Designing an antibody Fv against CLIP-115

The target is CLIP-115: GSSGSSGAAEVGDDFLGDFVVGERVWVNGVKPGVVQYLGETQFAPGQWAGVVLDDPVGKNDGAVGGVRYFECPALQGIFTRPSKLTRQPSGPSSG

The starting heavy chain (HC) and light chain (LC), each numbered sequentially from its first residue: VH: QVQLQQSGGGSVKPGGSLKLSCSASGFTITDYEISWVRQTPEKRLEWVASMYTGGLTLYPDTVKGRFTISRDTVKNIVYLQMSSLRSEDTAMYYCVRDPEGIDYWGQGTTVTVSS VL: DVLLTQTPLSLPVSLGEQASISCRSSQSLLDKNFLADDEWYLQKPGQSPKLLIYKDGIRYSGVPDRFSGSGSGTDFTLKISRVEAEDLGIYYCFQFVQGLFTFGGGTKLEIK

Co-folded model of the target and the binder:
């Protein structure tokens, strides 16, 4: 899941909206992974980040609806908004 | 023209078996996550099986060991083999596809388990 | 097992009124930092359920803009700004977490 937070989070260690494929990230500040896709998708409008998570806490293997955006083991892939990514883990449960 | 056409339901006694079929048209079943979801007489929706594009299958504990999802990729059909049926398995069974949201549901197939 | 507690179970409204349906996930008791996709479905009488809201509150194709979803994960809400007769039926919330599909118990939207 994701929320509608803009990329205008805190100035500091995070580069708002400037992630690149291959970059180590934390989804919602807590679930670590590596960005493997950035861009539009066919399943939903807007900009998406495809992330290969370290653990099988995701939803897919990098493909949705017959379109492959990246490859990973089953349930290690997730699509989320780039605004939900951070370059550092956050503290306990920030929702 | 995406369609999921279901068949194979019916009435059985407890302990019996049934095999449900879900024939897909308008898309290739290996391109999508396909799941079975049932609706109880009380109108609750309950997941019972999933098959992911790469063939991984998952089940909730309530049916694990009794239900098996499978597919025939040549005929473009997904199946649900149900064994050791209990009265609690009485429901309308739907096959569904799930490309980041369940966008198509089959028409439903009724399964009744009663003495 | 993850439970989605959906409230209310029955929601009588007059046409043109706003309606609000809430869903709370027990997953937060297991992992407060869980990842989830939250969705809403409508089952009209005699039909299969249909997708309304998915992926962080996006309306599915063809869903009128009077429907909106908000919140995520632990608590999420569906609002209908002006109920129309075509909106009647049973609404279900849904959460996908780590391969598990969980539906709320349903809310029957009906005319007073």
């Amino acid at each position: 899941g994701s929320s509608g937070s803009s990329g205008a989070a805190e100035v500091g260690d995070d580069f708002l909206g400037d992630f690149v494929v291959g970059e180590r990230v934390w989804v919602n500040g807590v679930k670590p992974g590596v960005v493997q896709y950035l861009g539009e998708t066919q399943f939903a409008p807007g900009q998406w980040a495809g992330v290969v998570l370290d653990d099988p806490v995701g939803k897919n293997d990098g493909a949705v609806g017959g379109v492959r955006y990246f490859e990973c083991p089953a349930l290690q892939g997730i699509f989320t908004r780039p605004s939900k990514l951070t370059r550092q883990p956050s503290g306990p449960s920030s929702g | 023209q995406v369609q999921l056409q279901q068949s194979g339901g019916g009435s059985v006694k407890p302990g019996g078996s049934l095999k449900l079929s879900c024939s897909a048209s308008g898309f290739t079943i290996t391109d999508y996550e396909i799941s079975w979801v049932r609706q109880t007489p009380e109108k609750r929706l309950e997941w019972v099986a999933s098959m992911y594009t790469g063939g991984l299958t998952l089940y909730p504990d309530t049916v694990k060991g009794r239900f098996t999802i499978s597919r025939d990729t040549v005929k473009n059909i997904v199946y649900l083999q149900m064994s050791s049926l209990r009265s609690e398995d009485t429901a309308m069974y739907y096959c569904v596809r799930d490309p980041e949201g369940i966008d198509y549901w089959g028409q439903g197939t009724t399964v009744t388990v009663s003495s | 097992d993850v439970l989605l507690t959906q409230t209310p179970l029955s929601l009588p409204v007059s046409l043109g009124e706003q309606a609000s349906i809430s869903c709370r996930s027990s997953q937060s008791l297991l992992d407060k930092n869980f990842l989830a996709d939250d969705e809403w479905y409508l089952q009209k009488p005699g039909q299969s359920p249909k997708l309304l809201i998915y992926k962080d509150g996006i309306r599915y194709s063809g869903v009128p803009d009077r429907f909106s979803g908000s919140g995520s994960g632990t608590d999420f809400t569906l609002k209908i700004s002006r109920v129309e007769a075509e909106d009647l039926g049973i609404y279900y919330c849904f959460q996908f977490v780590q391969g598990l599909f969980t539906f709320g118990g349903g809310t029957k939207l009906e005319i007073k």

All structures and binding effects here are computed rather than measured, so they may be mistaken.

1. Q: What does LC I58T do to the starting design? A: It is expected to hurt badly. In CDR-L2, I58 rests against target P45 and W48, whereas threonine only grazes target R81. The antibody settles differently, gaining a salt bridge from HC D98 to target K59 but losing contacts with target V30, K31 and V64. The proline and tryptophan probably need a larger, nonpolar partner. The substitution is dropped.

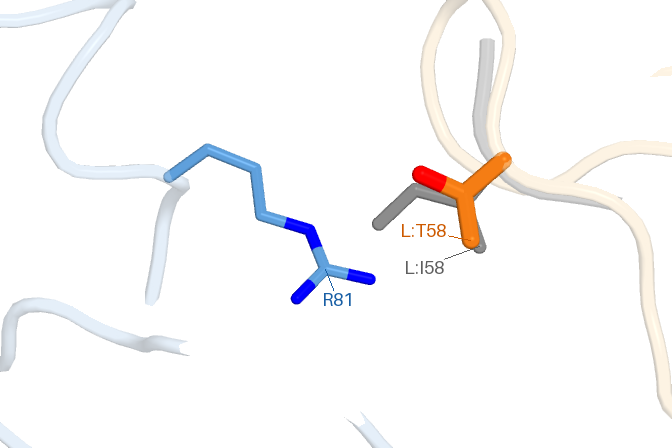
Close-up of LC I58T near target R81, with the old side chain in gray, the new one in orange and target residues in blue. The close-ups each come from a single predicted structure, whose polar contacts are dashed; only those that persist from model to model count as bonds in the text.

2. Q: How does HC P99D fare? A: This variant is expected to hurt a great deal. P99, in CDR-H3, lightly brushes target F43, V64 and G65, and with aspartate there the antibody cannot be placed reliably. Losing proline's rigidity may unsettle the loop, and a charge may suit these nonpolar neighbors poorly. The starting design stays.

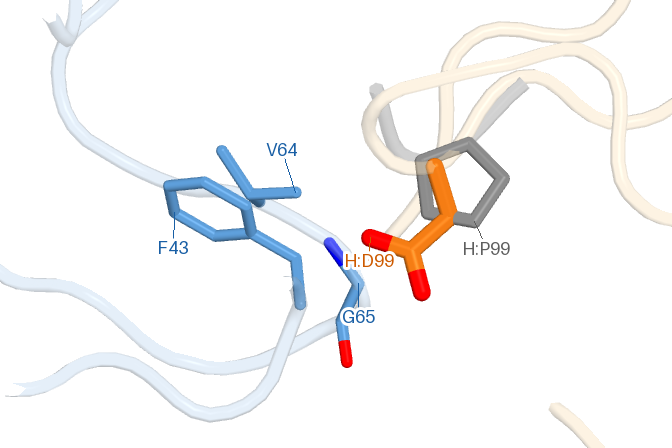
HC P99D overlaid on the earlier complex, beside target F43, V64 and G65.

3. Q: What comes of LC F34G/L100I? A: The pair is expected to help. F34, in CDR-L1, only skims target K31, while glycine makes a backbone hydrogen bond to target N28. Nearby, LC L35 gains contact with target V57, although LC D31 and N33 lose their links to target K31 and V30. Position 100, in CDR-L3, has no consistent contact before or after. Glycine's flexibility may let CDR-L1 fit more closely, but the two effects cannot be separated. Both substitutions enter the best design so far.

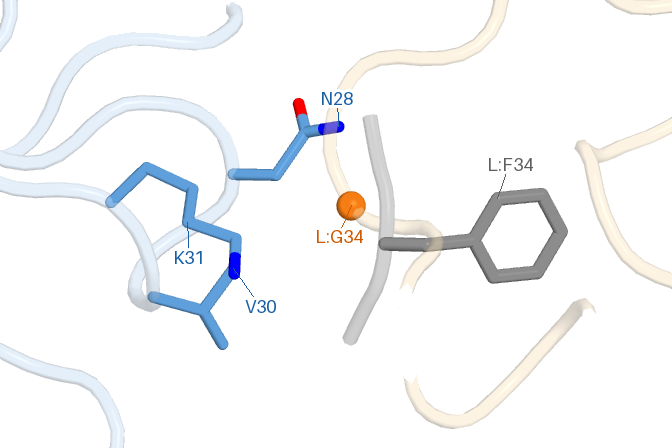
LC F34G with target N28, V30 and K31.

4. Q: And HC Y52Q/L56W, both in CDR-H2? A: Together they are expected to hurt. Y52 lies against target L75, and glutamine gives that up for a faint touch on target K59. Tryptophan turns the light contacts of L56 into fuller ones with target N60, A74 and L75. That added surface may not make up for the lost tyrosine ring, though either substitution could be responsible. Neither is kept.

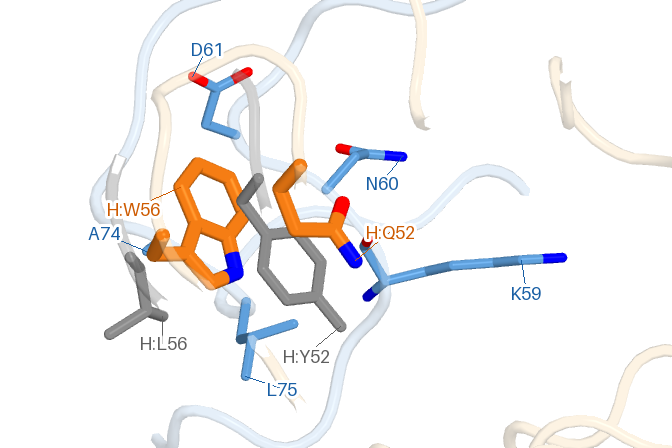
HC Y52Q/L56W among target K59, N60, D61, A74 and L75.

5. Q: What is the effect of HC L58F? A: Compared with the best design so far, it is expected to hurt severely. This CDR-H2 leucine just reaches target L75, and phenylalanine presses against it more fully. HC E100 also gains a hydrogen bond to target N60. These apparent gains do not explain the result, and leucine stays.

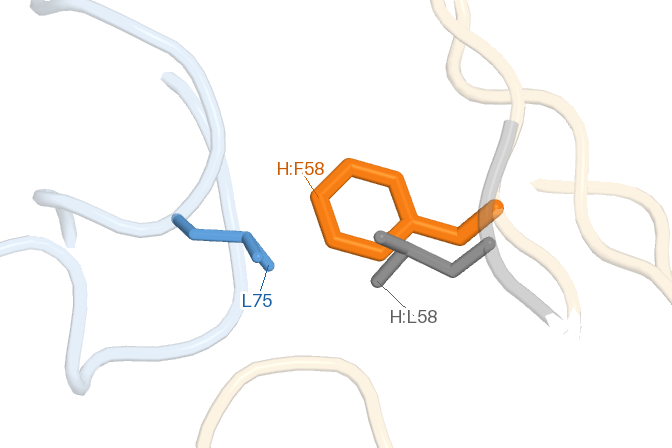
HC L58F next to target L75.

6. Q: What happens with LC L35Y/D37T in CDR-L1? A: The two are expected to hurt greatly. L35 nestles among target V27, K31, L53, V57 and I78, and D37 forms a salt bridge with target K59. The variant has no dependable modelled position on the target. Tyrosine may be too bulky for the largely hydrophobic patch, and threonine cannot supply the charge, but their shares are unknown. Both are discarded.

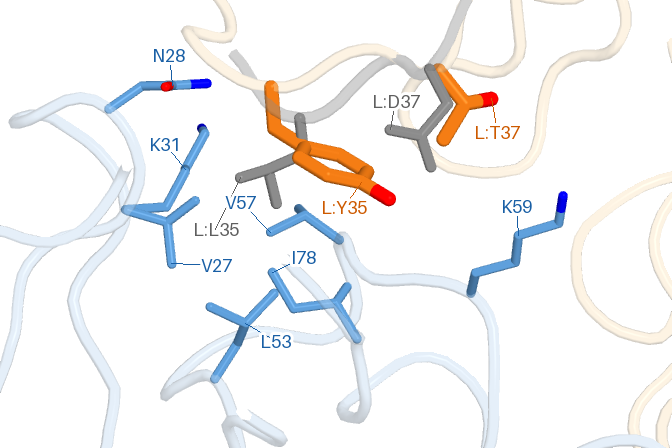
LC L35Y/D37T with target V27, N28, K31, L53, V57, K59 and I78.

7. Q: How does HC L56I/LC F96Y turn out? A: This combination is expected to hurt by a wide margin. In CDR-H2, isoleucine sits against target A74, where leucine lightly touched both A74 and L75. In CDR-L3, tyrosine leans on target K59 just as phenylalanine did. LC K55 is no longer close to the like charge of K59, which would ordinarily be welcome. The contacts offer little explanation, and the pair is set aside.

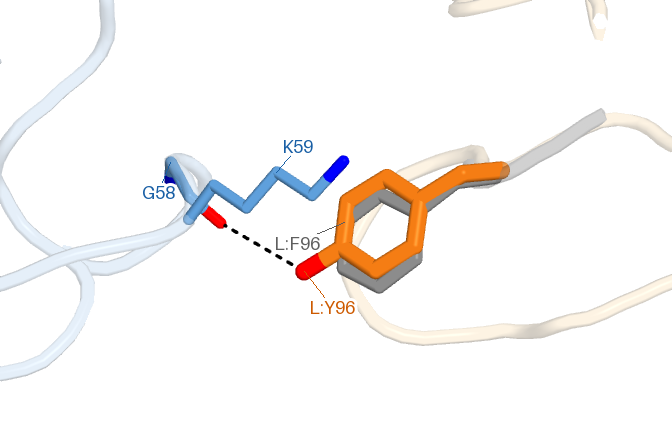
LC F96Y beside target G58 and K59.

8. Q: What about HC G54S? A: Small as it is, the substitution is expected to hurt a lot. G54, in CDR-H2, has no lasting contact with the target. Serine grazes target A74, and HC D31 gains a backbone hydrogen bond to target G65. Neither accounts for the loss, though the loop may need a backbone shape that glycine adopts most easily. Glycine remains.

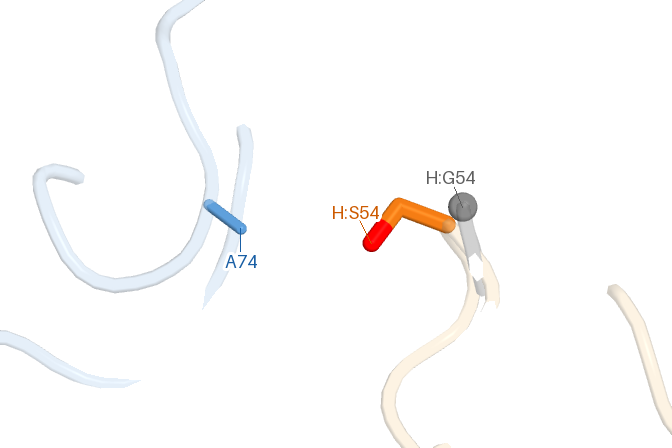
HC G54S near target A74.

9. Q: Where does HC D31Y lead? A: It is expected to hurt heavily. D31, in CDR-H1, lies against target G66, and their backbones share a hydrogen bond. Tyrosine keeps the contact but loses the bond. Since that bond involves no side chain, the bulky ring presumably acts by nudging the loop out of line. The best design so far is unchanged.

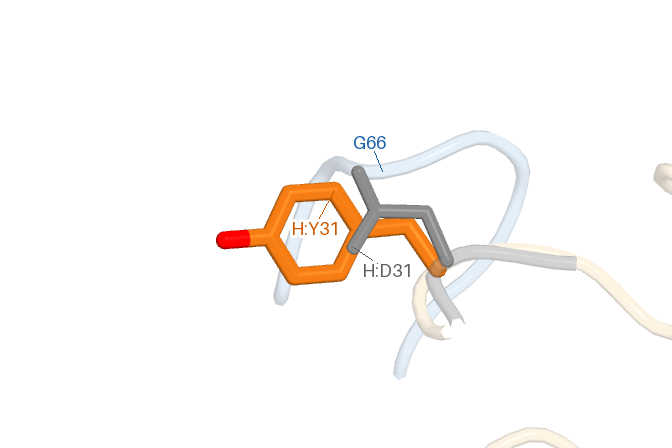
HC D31Y with target G66.

10. Q: What do LC K32N/G57N do together? A: They are expected to hurt sharply, leaving the antibody without a reliable placement. Beforehand, K32 in CDR-L1 only brushes target K31, and G57 in CDR-L2 makes no regular contact. Such sparse contacts cannot explain the outcome, although either residue might help shape its loop. Neither substitution goes forward.

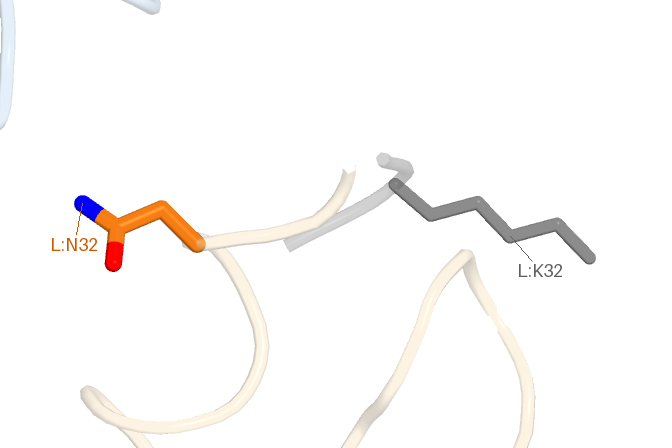
Close-up of LC K32N, with no target residue near enough to be drawn.

11. Q: How does HC E33I compare? A: This one is expected to help. The CDR-H1 glutamate hardly reaches target K59, while isoleucine sits firmly against it. The lysine changes partners, forming a salt bridge with HC D98 and losing those with HC E100 and LC D37. HC D31 also gains a backbone hydrogen bond to target G65, and HC E100 bonds to target N60. Lysine has a long hydrocarbon stem, so a nonpolar neighbor may serve it better than yet another acid. HC E33I joins the best design so far.

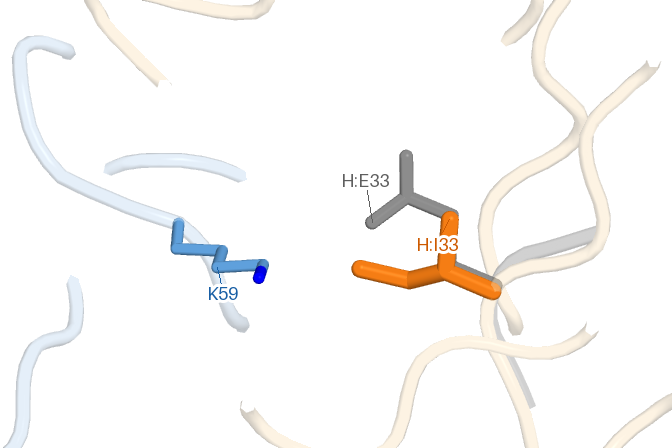
HC E33I alongside target K59.

12. Q: What follows from HC P99I/LC F96V? A: The variant is expected to hurt. Isoleucine in CDR-H3 touches target F43, V64 and G65 only lightly, much like proline, while valine in CDR-L3 loses most of phenylalanine's contact with target K59. That lysine regains its salt bridge to LC D37 but parts from HC I33 and D98. A looser fit around K59 is a plausible cause, and either substitution could produce it. Both are dropped.

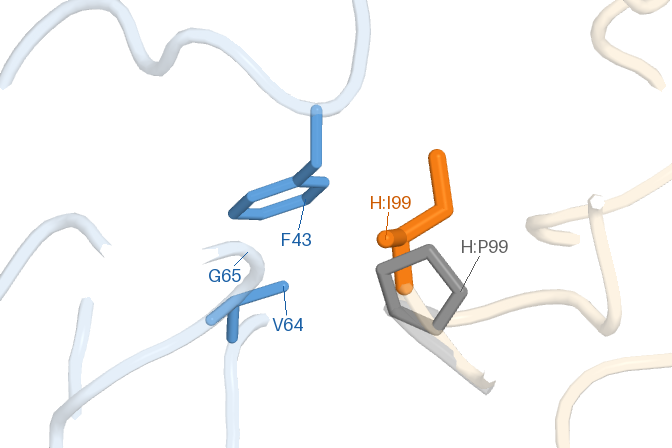
HC P99I with target F43, V64 and G65.

13. Q: What does LC L35N bring? A: It is expected to hurt substantially. Asparagine leaves the patch formed by target V27, K31, L53, V57 and I78, and lies against target N28 instead. The antibody moves, losing the hydrogen bonds from LC G34 to target N28 and from HC D31 to target G66. A short polar side chain seems unable to anchor CDR-L1 on this greasy surface, so leucine is retained.

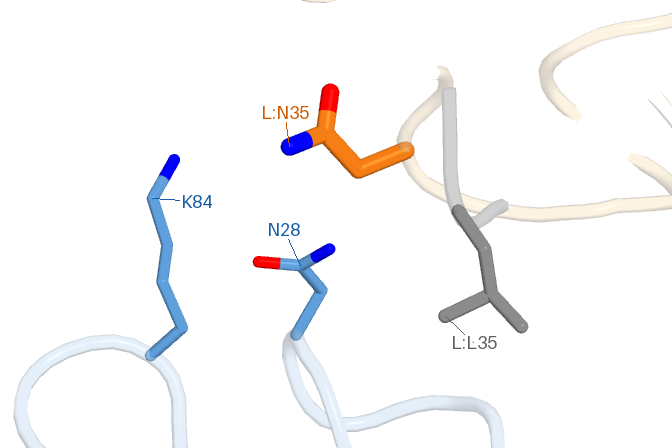
LC L35N with target N28 and K84.

14. Q: And LC L35I at the same position? A: This too is expected to hurt badly. Isoleucine keeps target V27, K31 and I78 but misses L53 and V57. Farther off, HC E100 loses target N60 and V64, and LC Y54 loses its hydrogen bond to the backbone of target F43. Isoleucine is as large as leucine but branches nearer the backbone, which suggests that shape matters here as well as hydrophobicity. L35 stays.

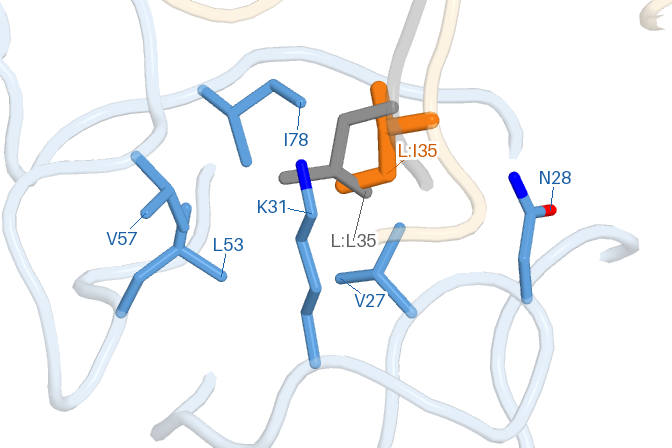
LC L35I among target V27, N28, K31, L53, V57 and I78.

15. Q: How does LC F96Y fare on its own? A: Alone, it is expected to help. The ring still rests on target K59, and tyrosine adds a hydrogen bond to the backbone of target G58, probably through its hydroxyl. LC K32 gains a backbone hydrogen bond to target K31, while HC E100 loses its bond to target N60. Variant 7 showed no G58 bond, but it carried HC L56I and lacked HC E33I, so the benefit may depend on the surroundings. LC F96Y is added to the best design so far.

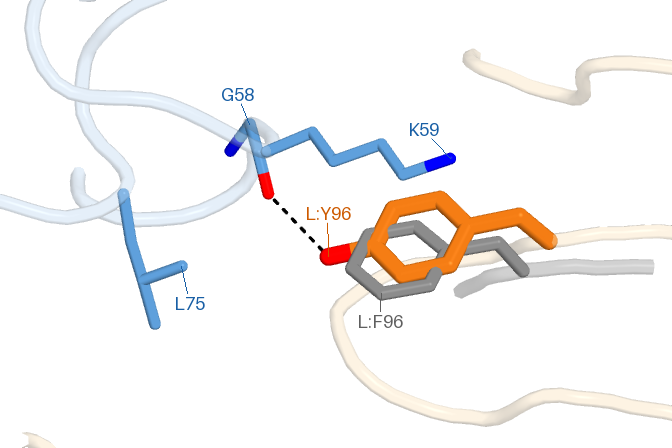
LC F96Y with target G58, K59 and L75.

16. Q: What is the result of HC E100D/LC Y96F? A: The pair is expected to hurt considerably. In CDR-H3, the shorter aspartate lies against target K59 and gives up glutamate's contacts with target F43 and V64. Phenylalanine touches target K59 and L75 but cannot bond to G58. LC E39 gains a salt bridge to K59, while HC D31, I33 and L56 each lose a contact. Reverting position 96 undoes the previous gain, and the shorter acid may add to the cost. Neither is kept.

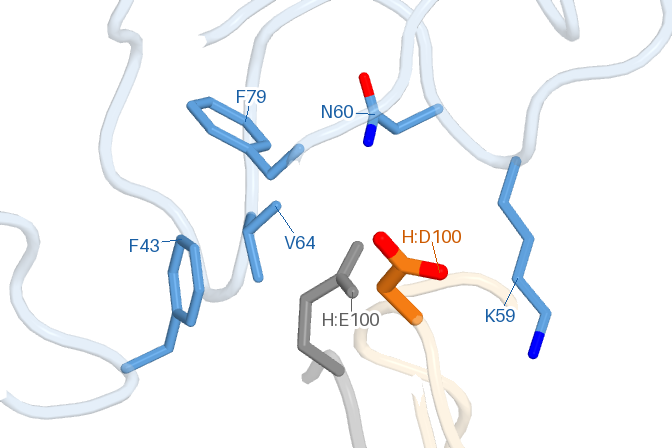
HC E100D with target F43, K59, N60, V64 and F79.

17. Q: What happens with HC D98Q? A: It is expected to hurt a great deal. D98, in CDR-H3, forms the salt bridge to target K59, and neutral glutamine finds no stable partner. The antibody repositions, separating HC I33 from target K59, HC E100 from V64 and LC K32 from K31. The charge pair appears to hold the neighboring contacts in register, and aspartate remains.

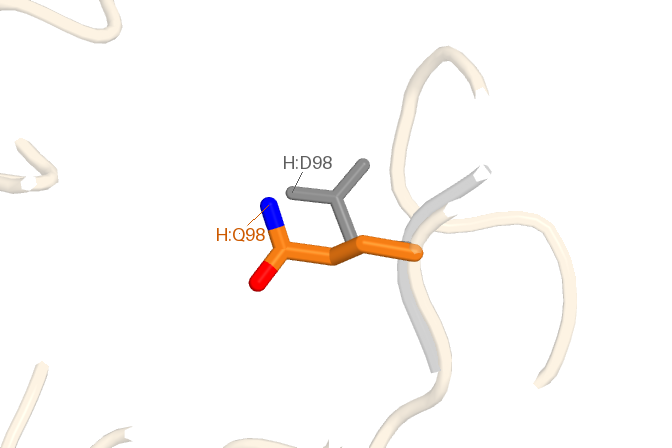
Close-up of HC D98Q, with no target residue near enough to be drawn.

18. Q: How does LC I58V/Y96L do? A: The combination is expected to hurt. Valine in CDR-L2 keeps target P45 but no longer reaches W48. Leucine in CDR-L3 still meets target K59 but loses the hydrogen bond to G58. Each smaller side chain gives something up, so both may contribute. Neither is adopted.

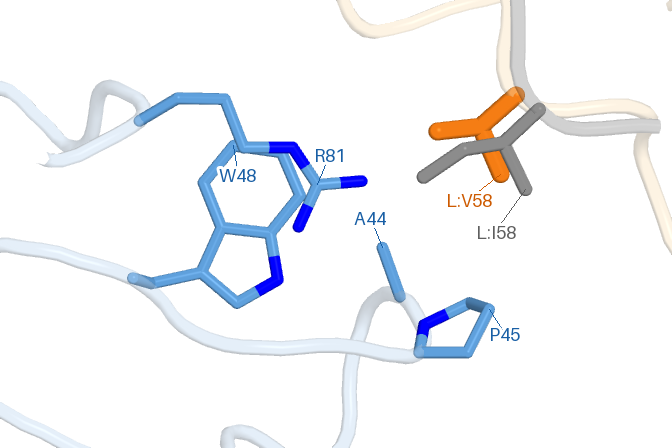
LC I58V with target A44, P45, W48 and R81.

The best design overall is variant 15, which carries HC E33I and LC F34G/F96Y/L100I and is predicted to bind far better than the start: VH: QVQLQQSGGGSVKPGGSLKLSCSASGFTITDYIISWVRQTPEKRLEWVASMYTGGLTLYPDTVKGRFTISRDTVKNIVYLQMSSLRSEDTAMYYCVRDPEGIDYWGQGTTVTVSS VL: DVLLTQTPLSLPVSLGEQASISCRSSQSLLDKNGLADDEWYLQKPGQSPKLLIYKDGIRYSGVPDRFSGSGSGTDFTLKISRVEAEDLGIYYCFQYVQGIFTFGGGTKLEIK

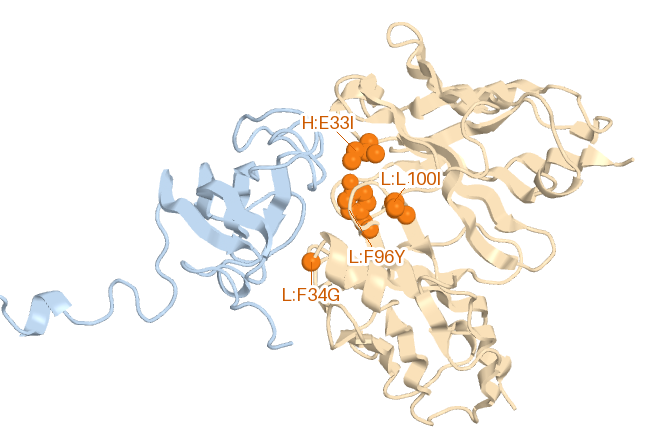
The whole final complex, with the target in pale blue, the binder in pale orange and side chains that differ from the start as orange spheres.

For this target, the predictions favor enclosing K59 with a mix of side chains: an acid at HC 98 for its charge, isoleucine at HC 33 against it, and tyrosine at LC 96, which also bonds to the backbone of target G58. They favor closely fitted hydrophobic residues on the adjoining surfaces, namely leucine at LC 35 for the patch around target V27, L53, V57 and I78, and isoleucine at LC 58 for target P45 and W48. In the final model, HC Y52 and L56 cover target L75, and HC E100 reaches target F43 and V64.

Backbone hydrogen bonds complete the modelled interface, joining HC D31 to target G65 and G66, and LC K32 and G34 to target K31 and N28. Glycine at LC 34 is favored, though it is tested only together with LC L100I.

The predictions argue against polar or differently branched residues at LC 35, smaller ones at LC 58, and removing the charge at HC 98. They also favor keeping HC G54 and P99, which may shape their loops, and avoiding aromatic rings at HC 31 and HC 58, where extra bulk is expected to hurt.